Biochemist: The target is a Pseudomonas glyoxalase/bleomycin resistance/extradiol dioxygenase family protein.

Target sequence: MELATAIPVFKISSERLAREHYVDCLGFTIDWIYQQRNHPVYLQIRKDKLVLHLTEHEGDAEPGAVVMVHVSGIDQFYLELRTRLPAGKLVIVSHTEASTTLQIADPFGNQLRLTENKLS

Starting nanobody: EVQLVESGGGLVQPGGSLRLSCAASGFTFKDALLHWVRQAPGKGLEWIGRILATGRTDYAPSLKSLVTISRDNSKNTLYLQMNSLRAEDTATYYCVRKPFYPSGDPNDHWGQGTTVTVSS

Computed backbone of the complex, before any changes:
């Protein structure tokens, strides 16, 4: 048995708000959506190599998940996002010689913590 | 009160060089991490680079051979040296002190910018 890449699951309460945040603001694409007749949605989203699942289903996940992601180009990404996100949703939590860490909150309380290692 | 004031912009011919200055006050300059950012007319913000208190610099990959960031702690002044200027370098140039959490200033601080026009 070989374990592969993990896929984090975030709890959402609105597909519309999730699309506005992840697709329109952050530039994710939707790989697929699973929904049966008026049931809660479950979807896979992707940006570069990062894959997430977003779920409206009760019991799959709770709000307030945090995921750490290694990135490159974090300084330019900050500039692109700073005008697209509501106040308090985009925060630099650390910038040192070694790294820069950026925290992005979605409308549901989930967070992406993007870290770029600056040392070669 | 944090203040950043850029200067040294103007009209320059293609192939020319220009040094921009940013006079800083209202914080301990020698300890600060500072950035240069530009915005071409009708375009988004572009990160140029940063300089740490130690003097270490990091640059956007596309600009690394064209720009040099330096600081003079005795004058509380940040510099951007630009060489081999082209029309695409026409922009307003900003020095920026970004927010730092959890105990830092929650706001980014921007100068008003200095405009560089590269015109044949």
């Amino acid at each position: 048995m070989e374990l592969a890449t993990a896929i984090p699951v975030f709890k959402i309460s609105s597909e519309r708000l999730a699309r506005e945040h992840y697709v329109d603001c952050l530039g994710f694409t939707i790989d697929w959506i699973y929904q049966q007749r008026n049931h809660p949605v479950y979807l896979q989203i992707r940006k570069d190599k990062l894959v997430l699942h977003l779920t409206e289903h009760e019991g799959d996940a709770e709000p307030g998940a945090v995921v750490m992601v290694h990135v490159s180009g974090i300084d330019q990404f900050y500039l692109e996002l700073r005008t697209r996100l509501p106040a308090g949703k985009l925060v630099i939590v650390s910038h040192t010689e070694a790294s820069t860490t950026l925290q992005i909150a979605d409308p549901f309380g989930n967070q992406l913590r993007l870290t770029e290692n600056k040392l070669s | 009160e944090v203040q950043l004031v850029e200067s040294g912009g103007g009209l320059v011919q293609p192939g020319g060089s220009l040094r921009l200055s940013c006079a800083a006050s209202g914080f301990t300059f020698k300890d600060a991490l500072l950035h240069w950012v530009r915005q071409a007319p009708g375009k988004g913000l572009e990160w140029i680079g940063r300089i740490l208190a130690t003097g270490r610099t990091d640059y956007a990959p596309s600009l690394k051979s064209l720009v040099t960031i330096s600081r003079d702690n005795s004058k509380n002044t940040l510099y951007l040296q630009m060489n081999s200027l082209r029309a695409e370098d026409t922009a307003t140039y900003y020095c920026v002190r970004k927010p730092f959490y959890p105990s830092g200033d929650p706001n980014d601080h921007w100068g008003q910018g200095t405009t560089v026009t590269v015109s044949s």

Structural biologist: All structures here are predicted, and binding outcomes are computed from them rather than measured.

Biochemist: Numbering sequentially along each chain, binder D58 in CDR2 has no stable target contact. Should D58N be considered a predicted gain-of-binding variant?

Structural biologist: Yes, it gains binding in the prediction and becomes the working design. N58 rests against target K118 and hydrogen-bonds to its backbone, perhaps because an amide can donate a hydrogen bond where aspartate cannot.

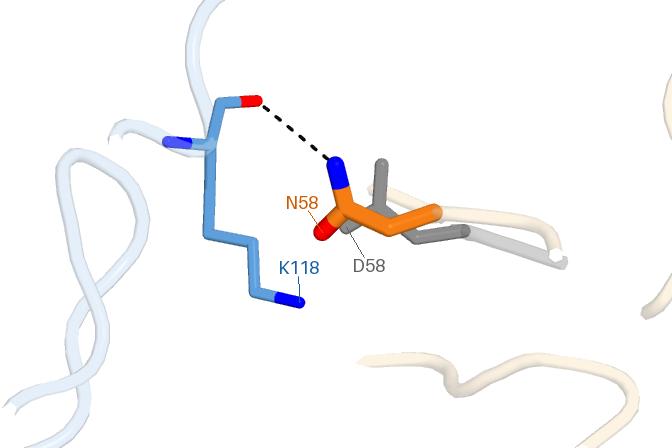
D58N beside target K118, with the old side chain gray, the new one orange and target residues blue. Throughout, dashed lines are the polar contacts of just the one model drawn; the text counts only contacts that most of the models share.

Biochemist: Binder S103, in CDR3, also lacks a lasting contact. Does S103A reduce predicted affinity?

Structural biologist: Yes, modelled affinity seems to decrease, so serine stays. Alanine makes no consistent contact either, leaving the loss unexplained.

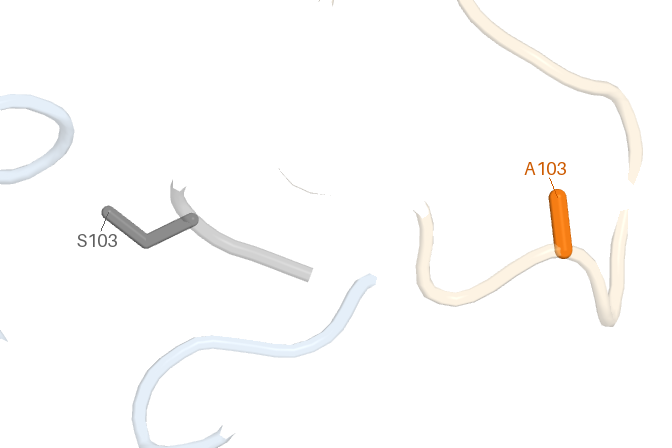
S103A, with the old binder laid onto the new pose.

Biochemist: Binder R56, in CDR2, lies against target loop residue E97. Is R56V expected to increase affinity?

Structural biologist: No; a decrease is expected, and arginine stays. The variant cannot be placed reliably on the target, so it is only a guess that valine is too short.

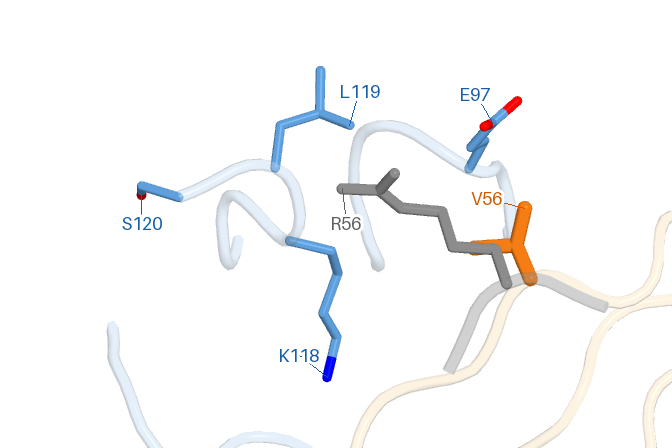
R56V with target E97, K118, L119 and S120.

Biochemist: Binder K98, in CDR3, contacts Y78 on the target helix. Is K98F a predicted gain of binding?

Structural biologist: Yes, a large gain is predicted, and it joins the working design. F98 meets both Y78 and L79 of the target, a hydrophobic patch that probably suits a ring better than a charge. Binder L52 also picks up target T96, while binder L45 loses target L79.

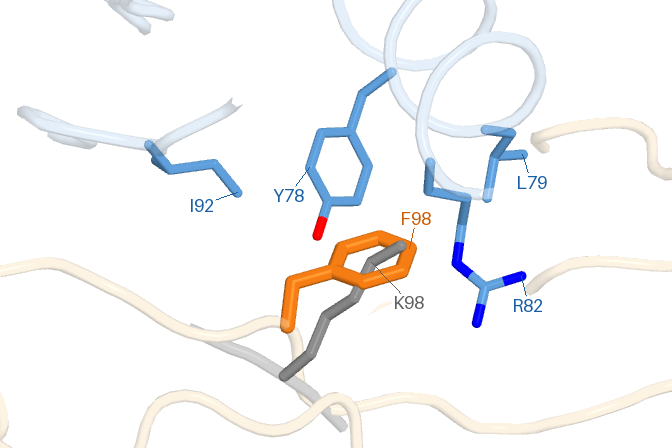
K98F with target Y78, L79, R82 and I92.

Biochemist: Binder T54, in CDR2, touches and hydrogen-bonds to target E97. Does T54G reduce modelled affinity?

Structural biologist: Yes, it seems to fall in the prediction, so threonine remains. Glycine loses hold of target E97, presumably for lack of the hydroxyl.

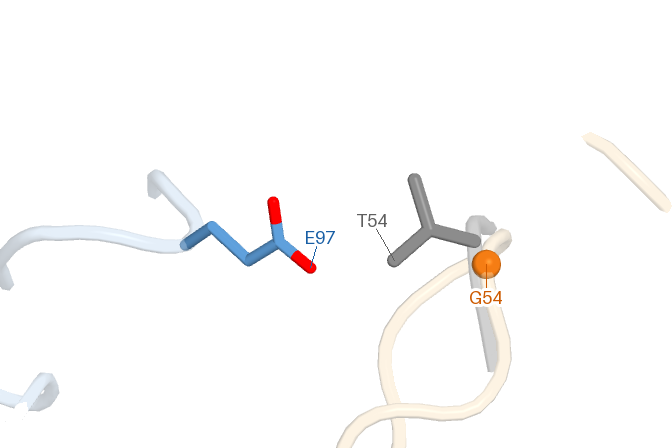
T54G beside target E97.

Biochemist: Binder D108, in CDR3, hydrogen-bonds to target Y78 and forms a salt bridge with target R82. Is D108A expected to raise affinity?

Structural biologist: No; a drop is expected, so aspartate stays. Alanine only grazes target R82, and binder W110 loses target L79. The missing polar interactions are the likely cost.

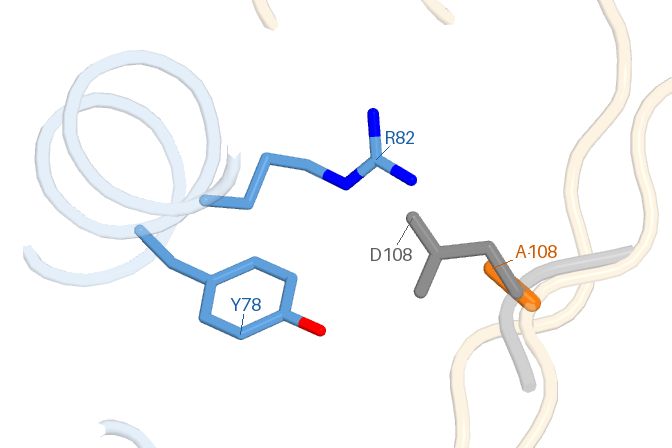
D108A with target Y78 and R82.

Biochemist: Binder F100, in CDR3, sits against target strand residues S94 and H95. Should F100D count as a predicted gain of binding?

Structural biologist: Yes, predicted binding improves, and the substitution is kept. D100 merely brushes target H95, while binder Y101 trades a backbone hydrogen bond with target I92 for packing against it. These contacts do not explain the improvement.

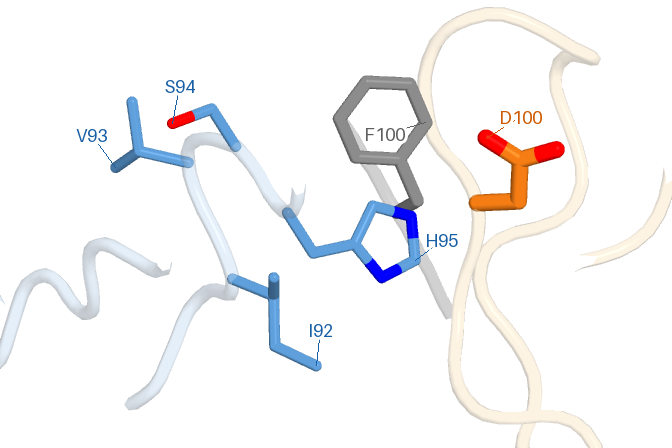
F100D with target I92, V93, S94 and H95.

Biochemist: Next door, binder Y101 leans on target strand residues V91 and I92. Does Y101V reduce predicted affinity?

Structural biologist: No, modelled affinity seems steady, and the working design keeps tyrosine. Valine only skims target I92 and V93, suggesting that the ring's packing adds little.

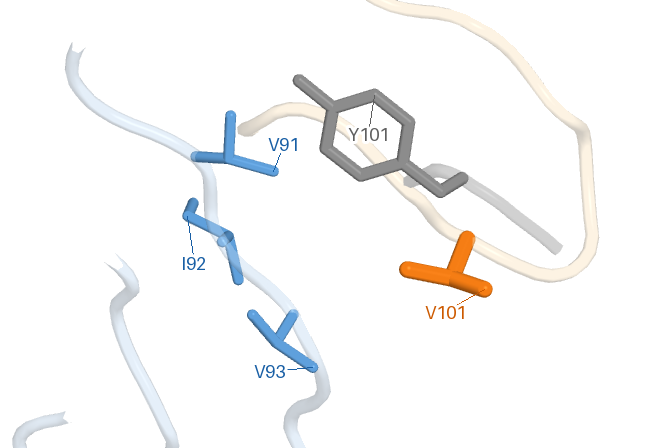
Y101V with target V91, I92 and V93.

Biochemist: In CDR2, binder R50 hydrogen-bonds to the target's T100 and T96 backbone and lies against its like-charged K118. Binder L52 touches target E97, and binder F98 covers target Y78, L79 and I92. Are R50Y, L52D and F98R together expected to increase affinity?

Structural biologist: No; a large decrease is expected, and none is kept. R98 contacts target Y78 and forms a salt bridge with target D75, but Y50 makes only glancing contacts and D52 nothing stable. The pose shifts, and binder R56 and N58 lose their bonds to the target's K118 backbone. That disruption probably matters, though no single substitution can be blamed.

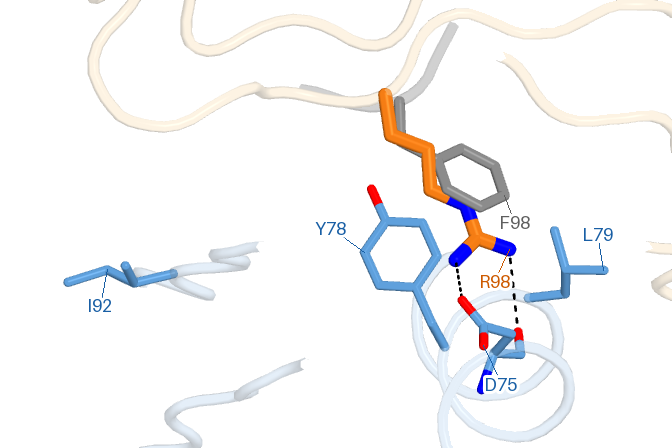
F98R with target D75, Y78, L79 and I92.

Biochemist: Binder N58 holds target K118 through packing and a bond to its backbone. Is N58R predicted to gain binding?

Structural biologist: No, a large loss is predicted, so asparagine stays. R58 retains those contacts and adds a salt bridge to target E116, but binder R50 loses its hydrogen bonds to target T96 and T100, and binder R56 its bond to target K118. Another bulky cation may unsettle these neighbouring arginines.

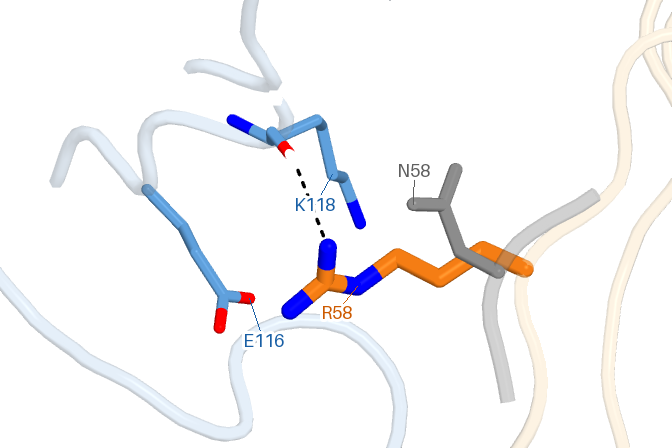
N58R with target E116 and K118.

Biochemist: Binder F98 still covers target Y78, L79 and I92. Does F98L lower computed affinity?

Structural biologist: No, it seems unchanged in the prediction, and phenylalanine remains. Leucine reaches target Y78 and I92, so hydrophobic character may matter more here than aromaticity.

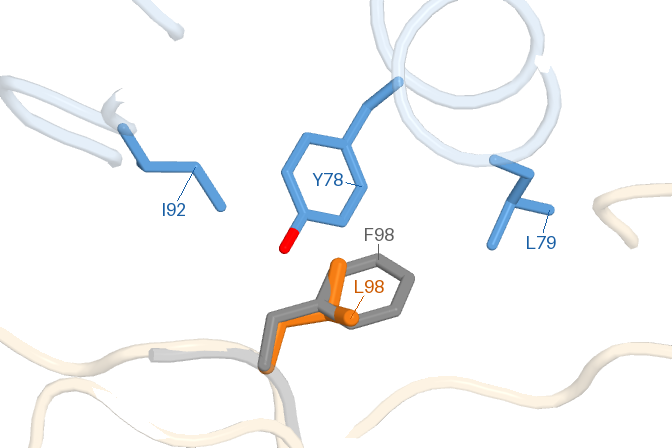
F98L with target Y78, L79 and I92.

Biochemist: Binder D108 has its hydrogen bond to target Y78 and salt bridge to target R82. Is D108Y expected to increase affinity?

Structural biologist: No; a decrease is expected, and aspartate stays. Tyrosine lies against target Y78, L79 and R82, and binder P99 gains contact with target Y78. The added packing apparently cannot replace the polar interactions, which alanine also lacks.

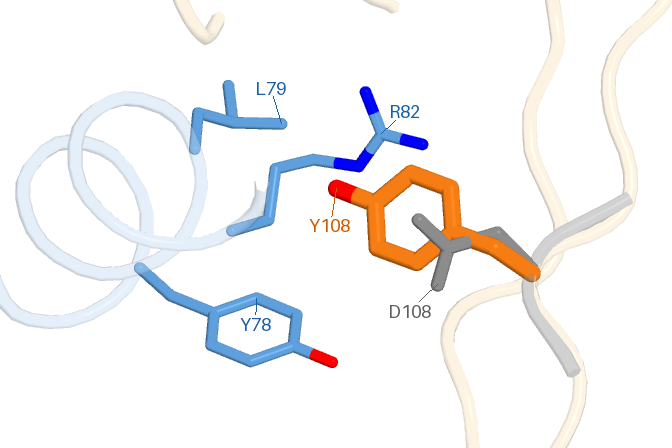
D108Y with target Y78, L79 and R82.

Biochemist: Binder R56 touches target E97 and bonds to the target's K118 backbone. In CDR3, Y101 contacts target V91 and I92, while binder N107 has no regular partner. Do R56T, Y101E and N107F make a predicted gain-of-binding variant?

Structural biologist: No, it loses predicted binding and is set aside. F107 settles against target D75, Y78 and L79, but T56 disengages and E101 scarcely reaches target H95. The binder shifts, its R50 exchanging bonds to target T96 and T100 for one to the E97 backbone. The losses may outweigh the new packing, but the substitutions' effects cannot be separated.

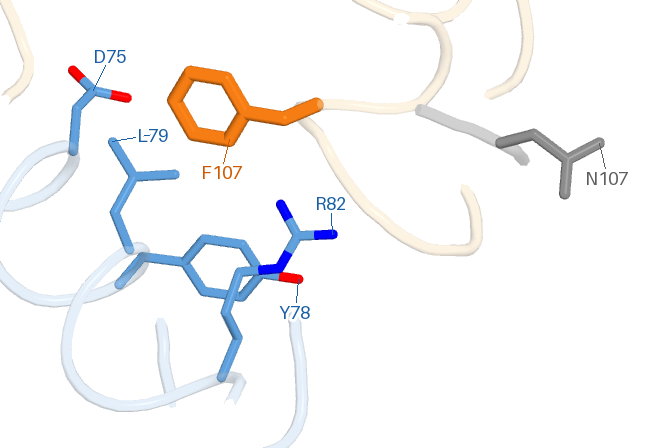
N107F with target D75, Y78, L79 and R82, the old binder laid onto the new pose.

Biochemist: Binder R56 therefore keeps its contacts with target E97 and K118. Does R56Y reduce predicted affinity?

Structural biologist: Yes, modelled affinity seems to decline, so arginine remains. Tyrosine meets target E97 and L119 without the bond to K118, and binder Y101 loses target I92. Taken with valine, this suggests a preference for arginine's reach and positive charge near the target's acidic E97.

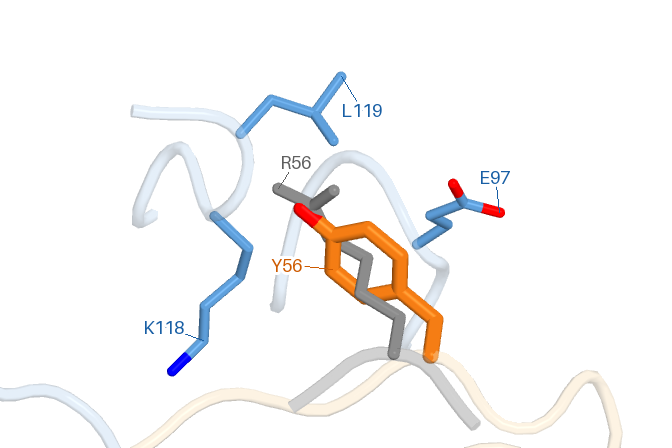
R56Y with target E97, K118 and L119.

Biochemist: Binder L52 contacts target E97. In CDR3, P99 lightly brushes target Y78, I92 and H95, and binder P102 has no stable contact. Are L52S, P99M and P102S expected to raise affinity?

Structural biologist: Yes, an increase is expected, and all three enter the working design. S52 still touches target E97, M99 lies against target V91 and I92, and S102 hydrogen-bonds with target V93, including backbone to backbone. Binder R50 also gains a bond to the target's E97 backbone. Replacing prolines may let CDR3 pair with the target strand, though no substitution can be credited alone.

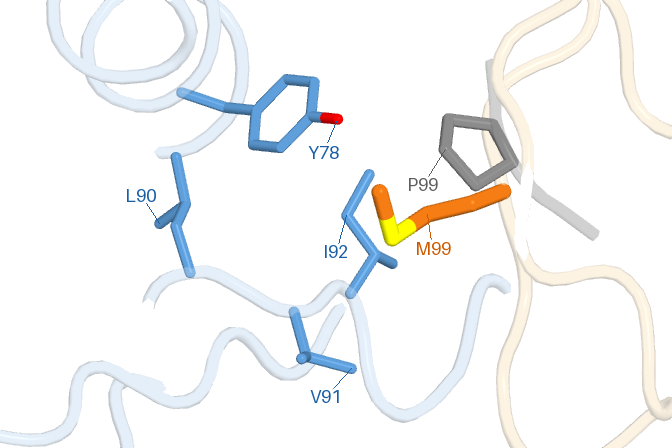
P99M with target Y78, L90, V91 and I92.

Biochemist: Binder Y101 now rests on target V91 and V93 and makes backbone hydrogen bonds with target I92 and V93. Is Y101L a predicted gain of binding?

Structural biologist: No, the predicted effect is neutral, and tyrosine stays. Leucine preserves those contacts, again suggesting that the ring is dispensable.

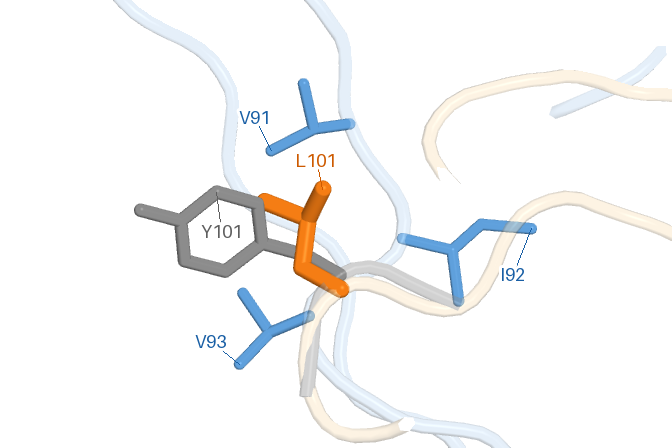
Y101L with target V91, I92 and V93.

Biochemist: Binder M99 contacts target V91 and I92. Does M99G reduce modelled affinity?

Structural biologist: No, predicted affinity seems steady, and methionine is retained. Glycine hardly reaches target I92, and binder Y101 and S102 lose some contacts with target V93. Binder D100 gains packing against target I92, which may compensate.

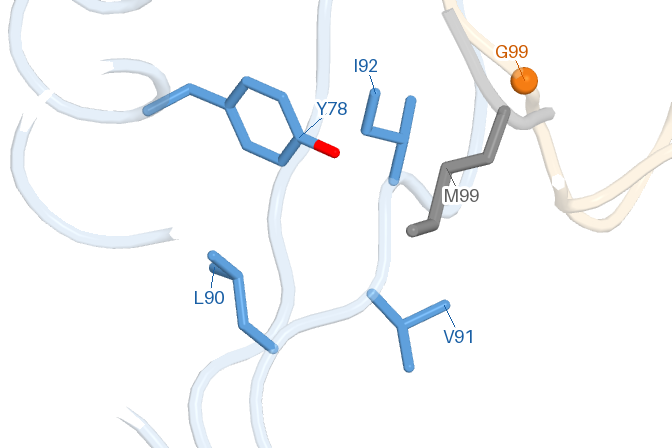
M99G with target Y78, L90, V91 and I92.

Biochemist: Which design is best overall?

Structural biologist: The one carrying L52S, D58N, K98F, P99M, F100D and P102S. It is predicted to bind far better than the start, with a confidently modelled interface.

Final sequence: EVQLVESGGGLVQPGGSLRLSCAASGFTFKDALLHWVRQAPGKGLEWIGRISATGRTNYAPSLKSLVTISRDNSKNTLYLQMNSLRAEDTATYYCVRFMDYSSGDPNDHWGQGTTVTVSS

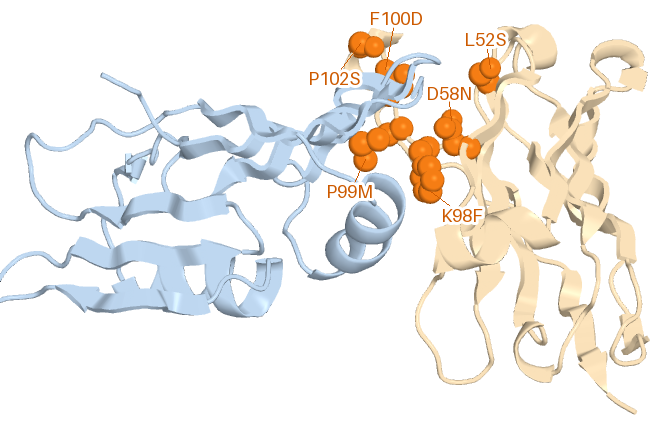
The final complex, with the target pale blue, the binder pale orange and side chains that differ from the start as orange spheres.

Biochemist: What does this target want from a binder?

Structural biologist: At the target helix, the predictions favor a hydrophobic residue at binder position 98, phenylalanine or leucine, and aspartate at 108 to engage target Y78 and R82. Binder framework residues V37, L45, W47 and W110 also meet this helix, though no variant tests them.

At the target loops around E97 and K118, they favor a polar CDR2 network of T54, R56 and a compact N58, alongside binder R50, which is never changed alone. Along the target's V91 to H95 strand, they appear to favor backbone pairing with CDR3. Aspartate is preferred to phenylalanine at binder position 100, while 99 and 101 tolerate smaller side chains.

The predictions argue against positive charge at binder position 98, arginine at 58 and, for unclear reasons, alanine at 103. They also disfavor giving up the polar contacts at 54, 56 or 108, even where the replacement offers new packing.